# Substitutions in a minibinder against a PadR family regulator

The target was a PadR family transcriptional regulator from Actinomycetota.

Target sequence: MPTSDRTAQLRKGVLELAILAVLDRDECYSIEIIDRLGEHPALTATPGTVYPLLARLDKAEKVATRWAEAPGGPPRKYYRLTDEGRAALAEGSTAWTALSGAMHHILHLEGTE

Starting binder sequence: MSRMVRLALRAIKKAGLERAREYVDLYKRLLGDLDPEYAEDNKETREMFEMMLAIGEARVAEKEAQ

Structure prediction before any mutation:
Amino acid sequence: MPTSDRTAQLRKGVLELAILAVLDRDECYSIEIIDRLGEHPALTATPGTVYPLLARLDKAEKVATRWAEAPGGPPRKYYRLTDEGRAALAEGSTAWTALSGAMHHILHLEGTE
Amino acid sequence: MSRMVRLALRAIKKAGLERAREYVDLYKRLLGDLDPEYAEDNKETREMFEMMLAIGEARVAEKEAQ
Repeated sequence: MPTSDRTAQLRKGVLELAILAVLDRDECYSIEIIDRLGEHPALTATPGTVYPLLARLDKAEKVATRWAEAPGGPPRKYYRLTDEGRAALAEGSTAWTALSGAMHHILHLEGTE
Repeated sequence: MSRMVRLALRAIKKAGLERAREYVDLYKRLLGDLDPEYAEDNKETREMFEMMLAIGEARVAEKEAQ
């Protein structure tokens, strides 16, 4: 059975923030971002999801891009955070902390008893 | 000419038939994987992948004619 549509819907709400967090560590190209997200199975994402989110961040000037040669392959588009991107990451992290705390309480997560 | 196109042409100029086919297969897969739910966000990405694909396909045709 494929990953449930519900998990995918929840993931979409936070993937943009997760991408910003990955880029705060290092400039990356798309495959590196996918690999970093995949270190956390709940955040696993495909190129078909990650590329449009990167395009959205680029259009919003939250990332900057550059093209570079790659050994034996097509050129790579690298992404790095801008100042706007760092501000978005900080704001998103604060919002996530508040939201996740509230959801933990509302859902009465079993481990808390 | 954009930097992407110049770098792609430089890379593909060195490719033999098998490498060029791998390049074509990559961009076909990337185009097929684009999530239609993000159609508006995909426009520039789709255009980029289509240009890369065309460059690769031209190289394959070139090598197959040799």

All structures and outcomes came from computational prediction, and none was measured in the laboratory.

## 1. Y23W

The first mutant, Y23W, enlarged a ring in binder helix 2 that rested on target Pro74. It ranked far higher than the start and became the best design so far. Trp23 covered both Gly73 and Pro74, suggesting that the broader indole fitted this target loop more fully.

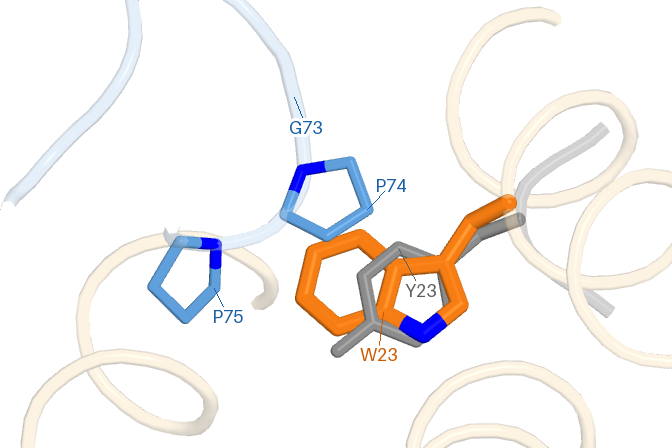
Y23W is shown near target Gly73, Pro74 and Pro75, with the old side chain gray, the new one orange and target residues blue. Dashes in these pictures mark polar contacts in a single prediction; a bond that most other predictions lack is treated as absent in the text.

## 2. D41Q

D41Q neutralized binder Asp41 in helix 3, which touched target Pro52 and formed a salt bridge with target Arg56. The mutant ranked lower than the best design so far. Gln41 only grazed Pro52, and binder contacts with target Gly48 and Lys12 also disappeared. The charge pair probably helped anchor this region.

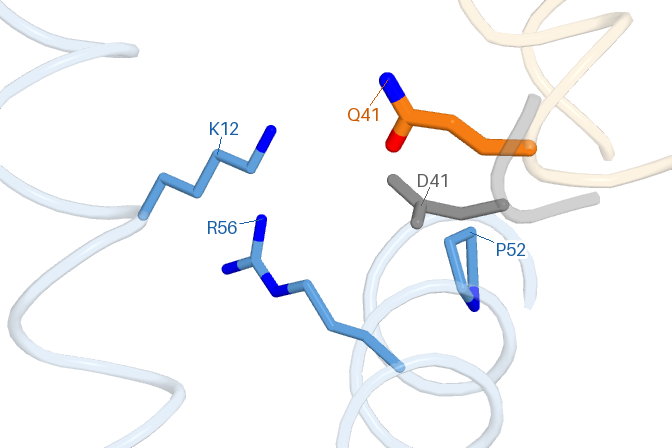
D41Q is shown with target Lys12, Pro52 and Arg56.

## 3. M4I/W23Y

M4I/W23Y replaced binder Met4, which lay in helix 1 against target Trp67, and reverted Trp23, which covered target Gly73 and Pro74. The pair ranked far lower. No reliable binding arrangement was predicted. Losing the indole likely contributed, given the first mutant, but this comparison did not separate the substitutions.

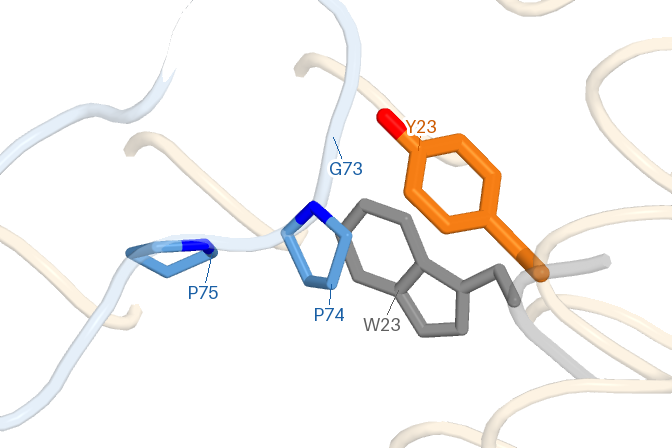
W23Y appears beside target Gly73, Pro74 and Pro75.

## 4. A8Y

Binder Ala8 in helix 1 touched target Pro75, and A8Y exchanged its methyl group for a phenolic side chain. This mutant ranked far lower. The binder could not be placed with confidence, perhaps because the space beside Pro75 was too small for tyrosine.

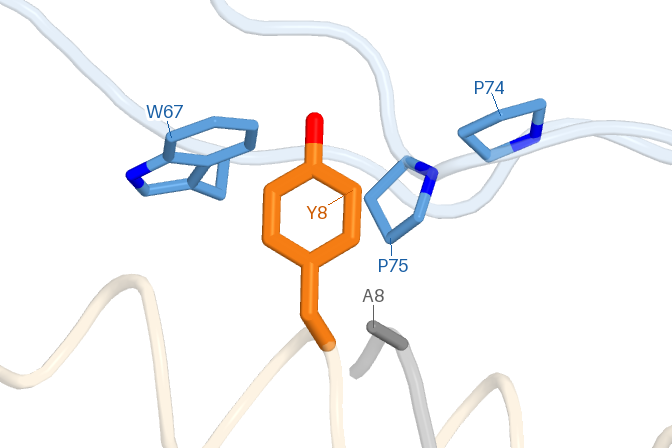
A8Y is drawn with target Trp67, Pro74 and Pro75.

## 5. M4F

M4F put a rigid ring where binder Met4 met target Trp67. The result ranked far lower. Phe4 reached target Pro75 as well as Trp67, but binder Arg3 and Met52 no longer packed against Trp67, and Met52 now touched target Pro74. The ring may have displaced neighbors that flexible methionine accommodated.

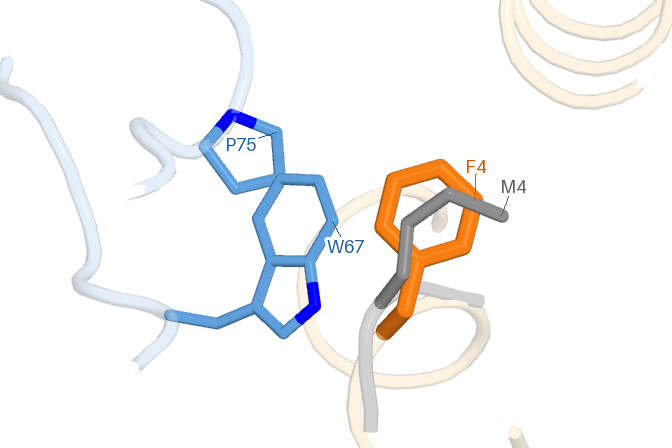
M4F is shown beside target Trp67 and Pro75.

## 6. N42I

In binder helix 3, N42I made a polar contact with target Pro52 hydrophobic. The ranking was essentially unchanged, and Asn42 was retained. Ile42 scarcely reached Pro52, which suggested that this contact contributed little.

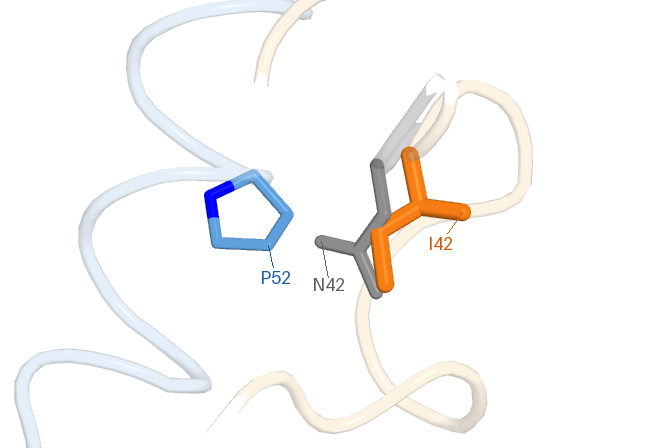
N42I appears next to target Pro52.

## 7. D33E

D33E lengthened binder Asp33, which sat at the end of helix 2, touching target Gly48 and hydrogen bonding to its backbone. The mutant ranked lower. Glu33 lay against target Pro47 instead, while the adjoining binder loop lost its backbone hydrogen bond to Gly48, salt bridge to target Lys12 and contact with target Leu53. A longer acid beside nonpolar proline probably offered little compensation.

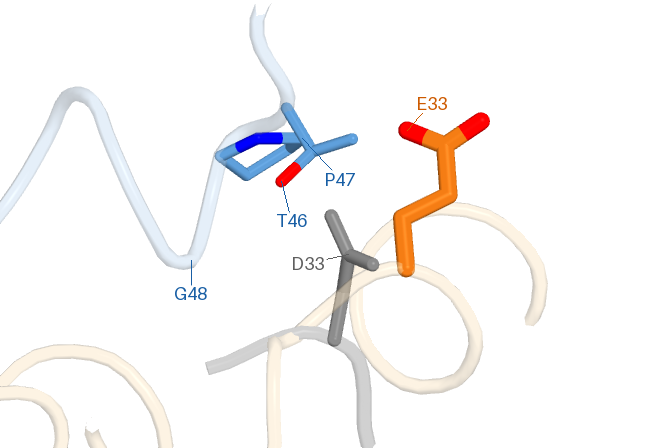
D33E is drawn with target Thr46, Pro47 and Gly48.

## 8. R3P/L26F

R3P/L26F changed binder Arg3 in helix 1, which touched target Trp67 and hydrogen bonded to its backbone, and Leu26 in helix 2, which brushed target Pro74. Together they ranked lower. Neither new residue kept a consistent target contact, and binder Trp23 lost target Gly73. Proline could not donate the hydrogen bond, although either substitution might have caused the decline.

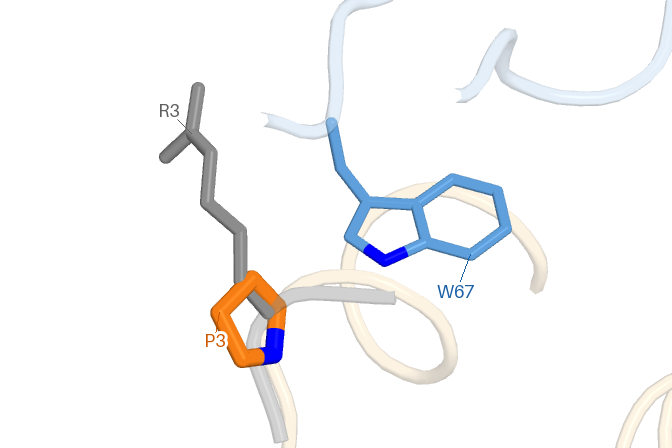
R3P is shown near target Trp67.

## 9. Y27R

Binder Tyr27 in helix 2 lay against target Pro74, and Y27R replaced its ring with a flexible, charged chain. This design ranked lower. Arg27 hardly met Pro74, and binder Trp23 lost target Gly73, although binder Arg10 gained packing against target Glu69. A flat ring seemed the better partner for the proline.

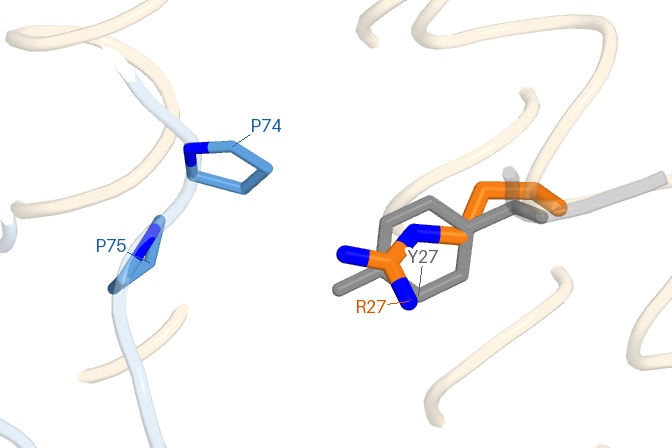
Y27R appears with target Pro74 and Pro75.

## 10. Y27H/D33V

Y27H/D33V shrank the binder ring on target Pro74 and removed the aspartate that hydrogen bonded to target Gly48. Ranking higher, the pair joined Y23W in the best design so far. His27 kept the Pro74 contact, Val33 met target Pro47, and binder Leu34 gained target Tyr51. Binder Leu30 left Pro47, and the binder loop lost its polar links to target Gly48 and Lys12. New hydrophobic packing may have outweighed these losses, but neither substitution was tested alone.

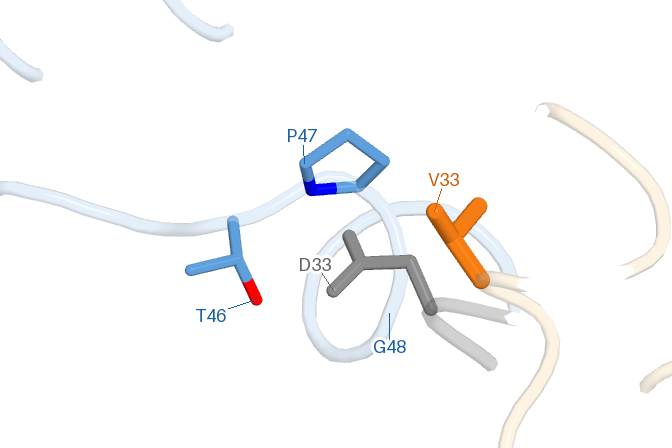
D33V is shown with target Thr46, Pro47 and Gly48.

## 11. R19Y/D41W

R19Y/D41W placed aromatic residues at binder Arg19, which grazed target Gly72 from helix 2, and Asp41, which touched target Pro52 and paired with target Arg56. The mutant ranked far below the best design so far. No dependable complex emerged. Loss of the salt bridge was a plausible cause, consistent with D41Q, although added bulk at either site could have mattered.

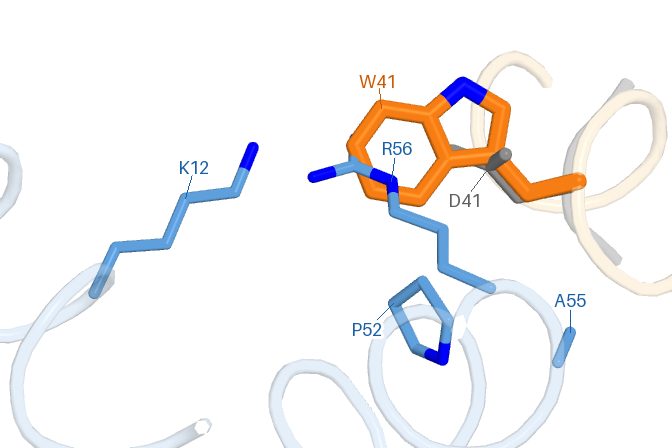
D41W is overlaid on the earlier design's pose, near target Lys12, Pro52, Ala55 and Arg56.

## 12. W23M/Y38F

W23M/Y38F removed the binder's indole from target Gly73 and Pro74, and the hydroxyl from Tyr38, a binder loop residue touching target Pro52. This combination ranked far lower. Its placement was too uncertain for contacts to explain the result. The earlier gain from Trp23 pointed toward the missing ring, without excluding an effect of Phe38.

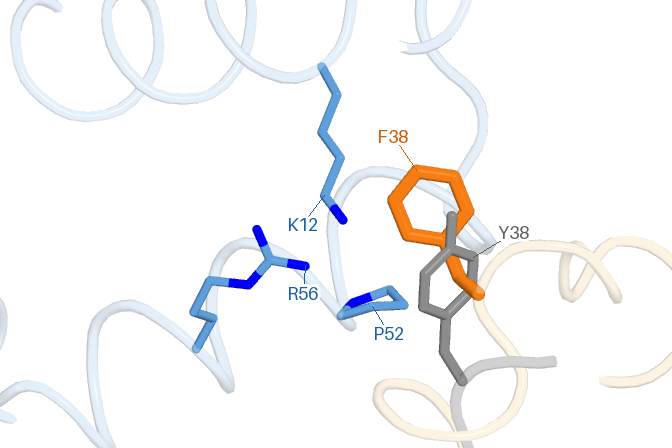
Y38F is drawn beside target Lys12, Pro52 and Arg56.

## 13. M4I

M4I, now made alone, altered the binder methionine resting on target Trp67. It ranked lower. Ile4 touched target Trp67 and Pro75, but binder Leu7 lost target Ala68. As with phenylalanine, a less adaptable side chain appeared to gain a contact at its neighbors' expense.

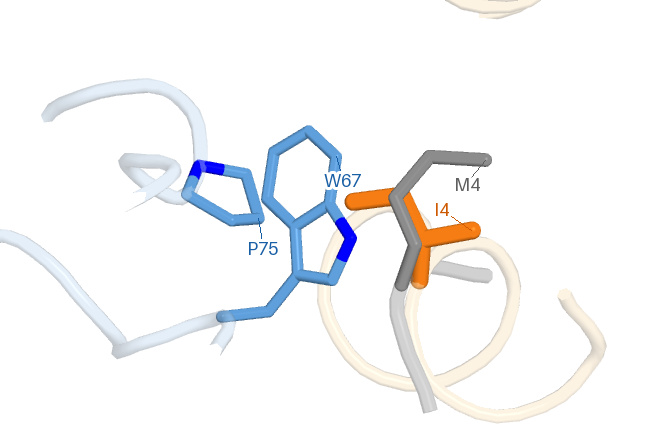
M4I is shown with target Trp67 and Pro75.

## 14. M52V

Binder Met52 reached from helix 3 to target Trp67 and Pro75, and M52V shortened it. The mutant ranked far lower. Val52 lost both contacts and only brushed target Pro74, probably leaving a gap in the hydrophobic interface.

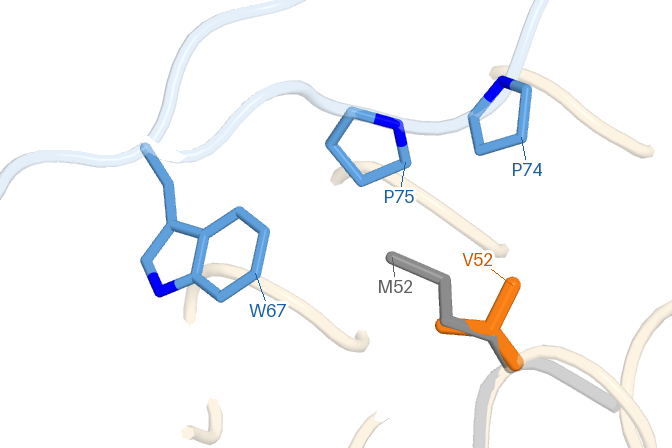
M52V appears near target Trp67, Pro74 and Pro75.

## 15. A8L

A8L introduced a larger aliphatic side chain where binder Ala8 met target Pro75. A far lower ranking followed, and no trustworthy binding geometry was obtained. Together with A8Y, this suggested that the site lacked room for bulk, whether aromatic or aliphatic.

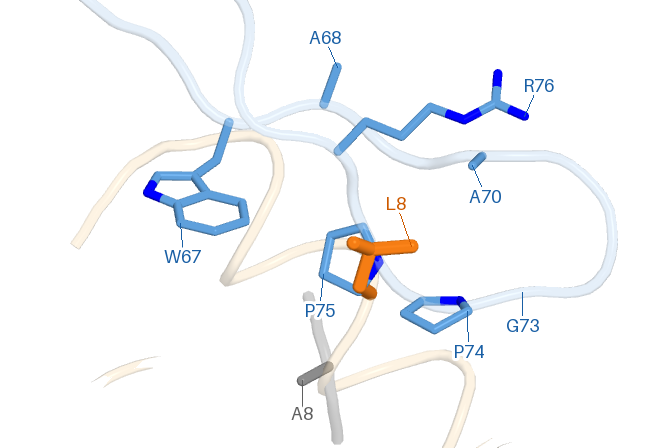
A8L is overlaid on the earlier design's pose, among target Trp67, Ala68, Ala70, Gly73, Pro74, Pro75 and Arg76.

## 16. M48E

M48E put an acid in binder helix 3, where Met48 touched target Trp67. The mutant ranked higher, and the substitution was kept. Glu48 preserved the Trp67 contact and added packing and a salt bridge with target Lys77. Its methylene groups probably stood in for methionine while its carboxylate complemented the lysine.

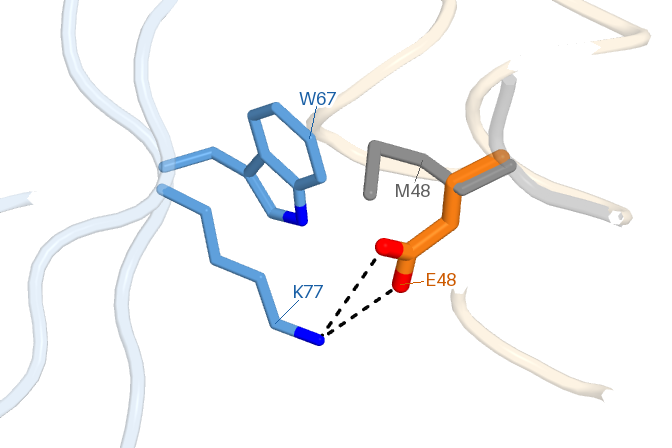
M48E is shown beside target Trp67 and Lys77.

## What the target favored

The best design overall carried Y23W/Y27H/D33V/M48E. It ranked far higher than the start, and its interface was predicted with confidence.

Final binder sequence: MSRMVRLALRAIKKAGLERAREWVDLHKRLLGVLDPEYAEDNKETREEFEMMLAIGEARVAEKEAQ

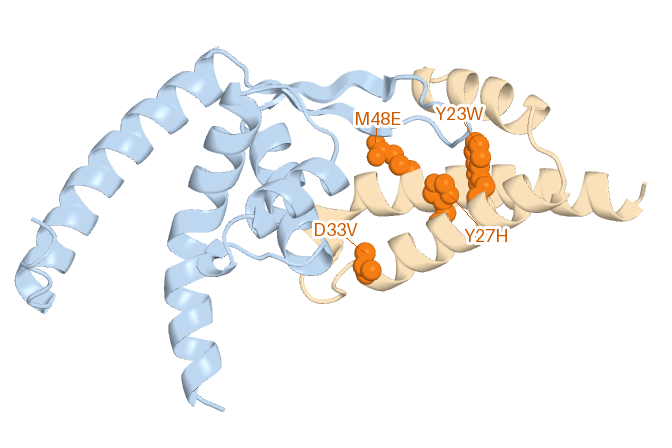
The final complex is shown with the target pale blue, the binder pale orange and the side chains that differ from the start as orange spheres.

The predictions favored close packing around target Trp67 and the loop from Gly73 to Pro75. On the binder, this meant a broad ring at position 23, probably a ring at 27, small alanine at 8, and flexible methionines at 4 and 52. They also favored binder acids at 41 and 48, facing target Arg56 and Lys77. Hydrophobic binder Val33, beside target Pro47 and Tyr51, was supported only in combination with His27.

By the same predictions, the binder changes to avoid were bulk at position 8, an aromatic or branched residue at 4, shortening at 52, arginine at 27, a longer acid at 33 and loss of charge at 41.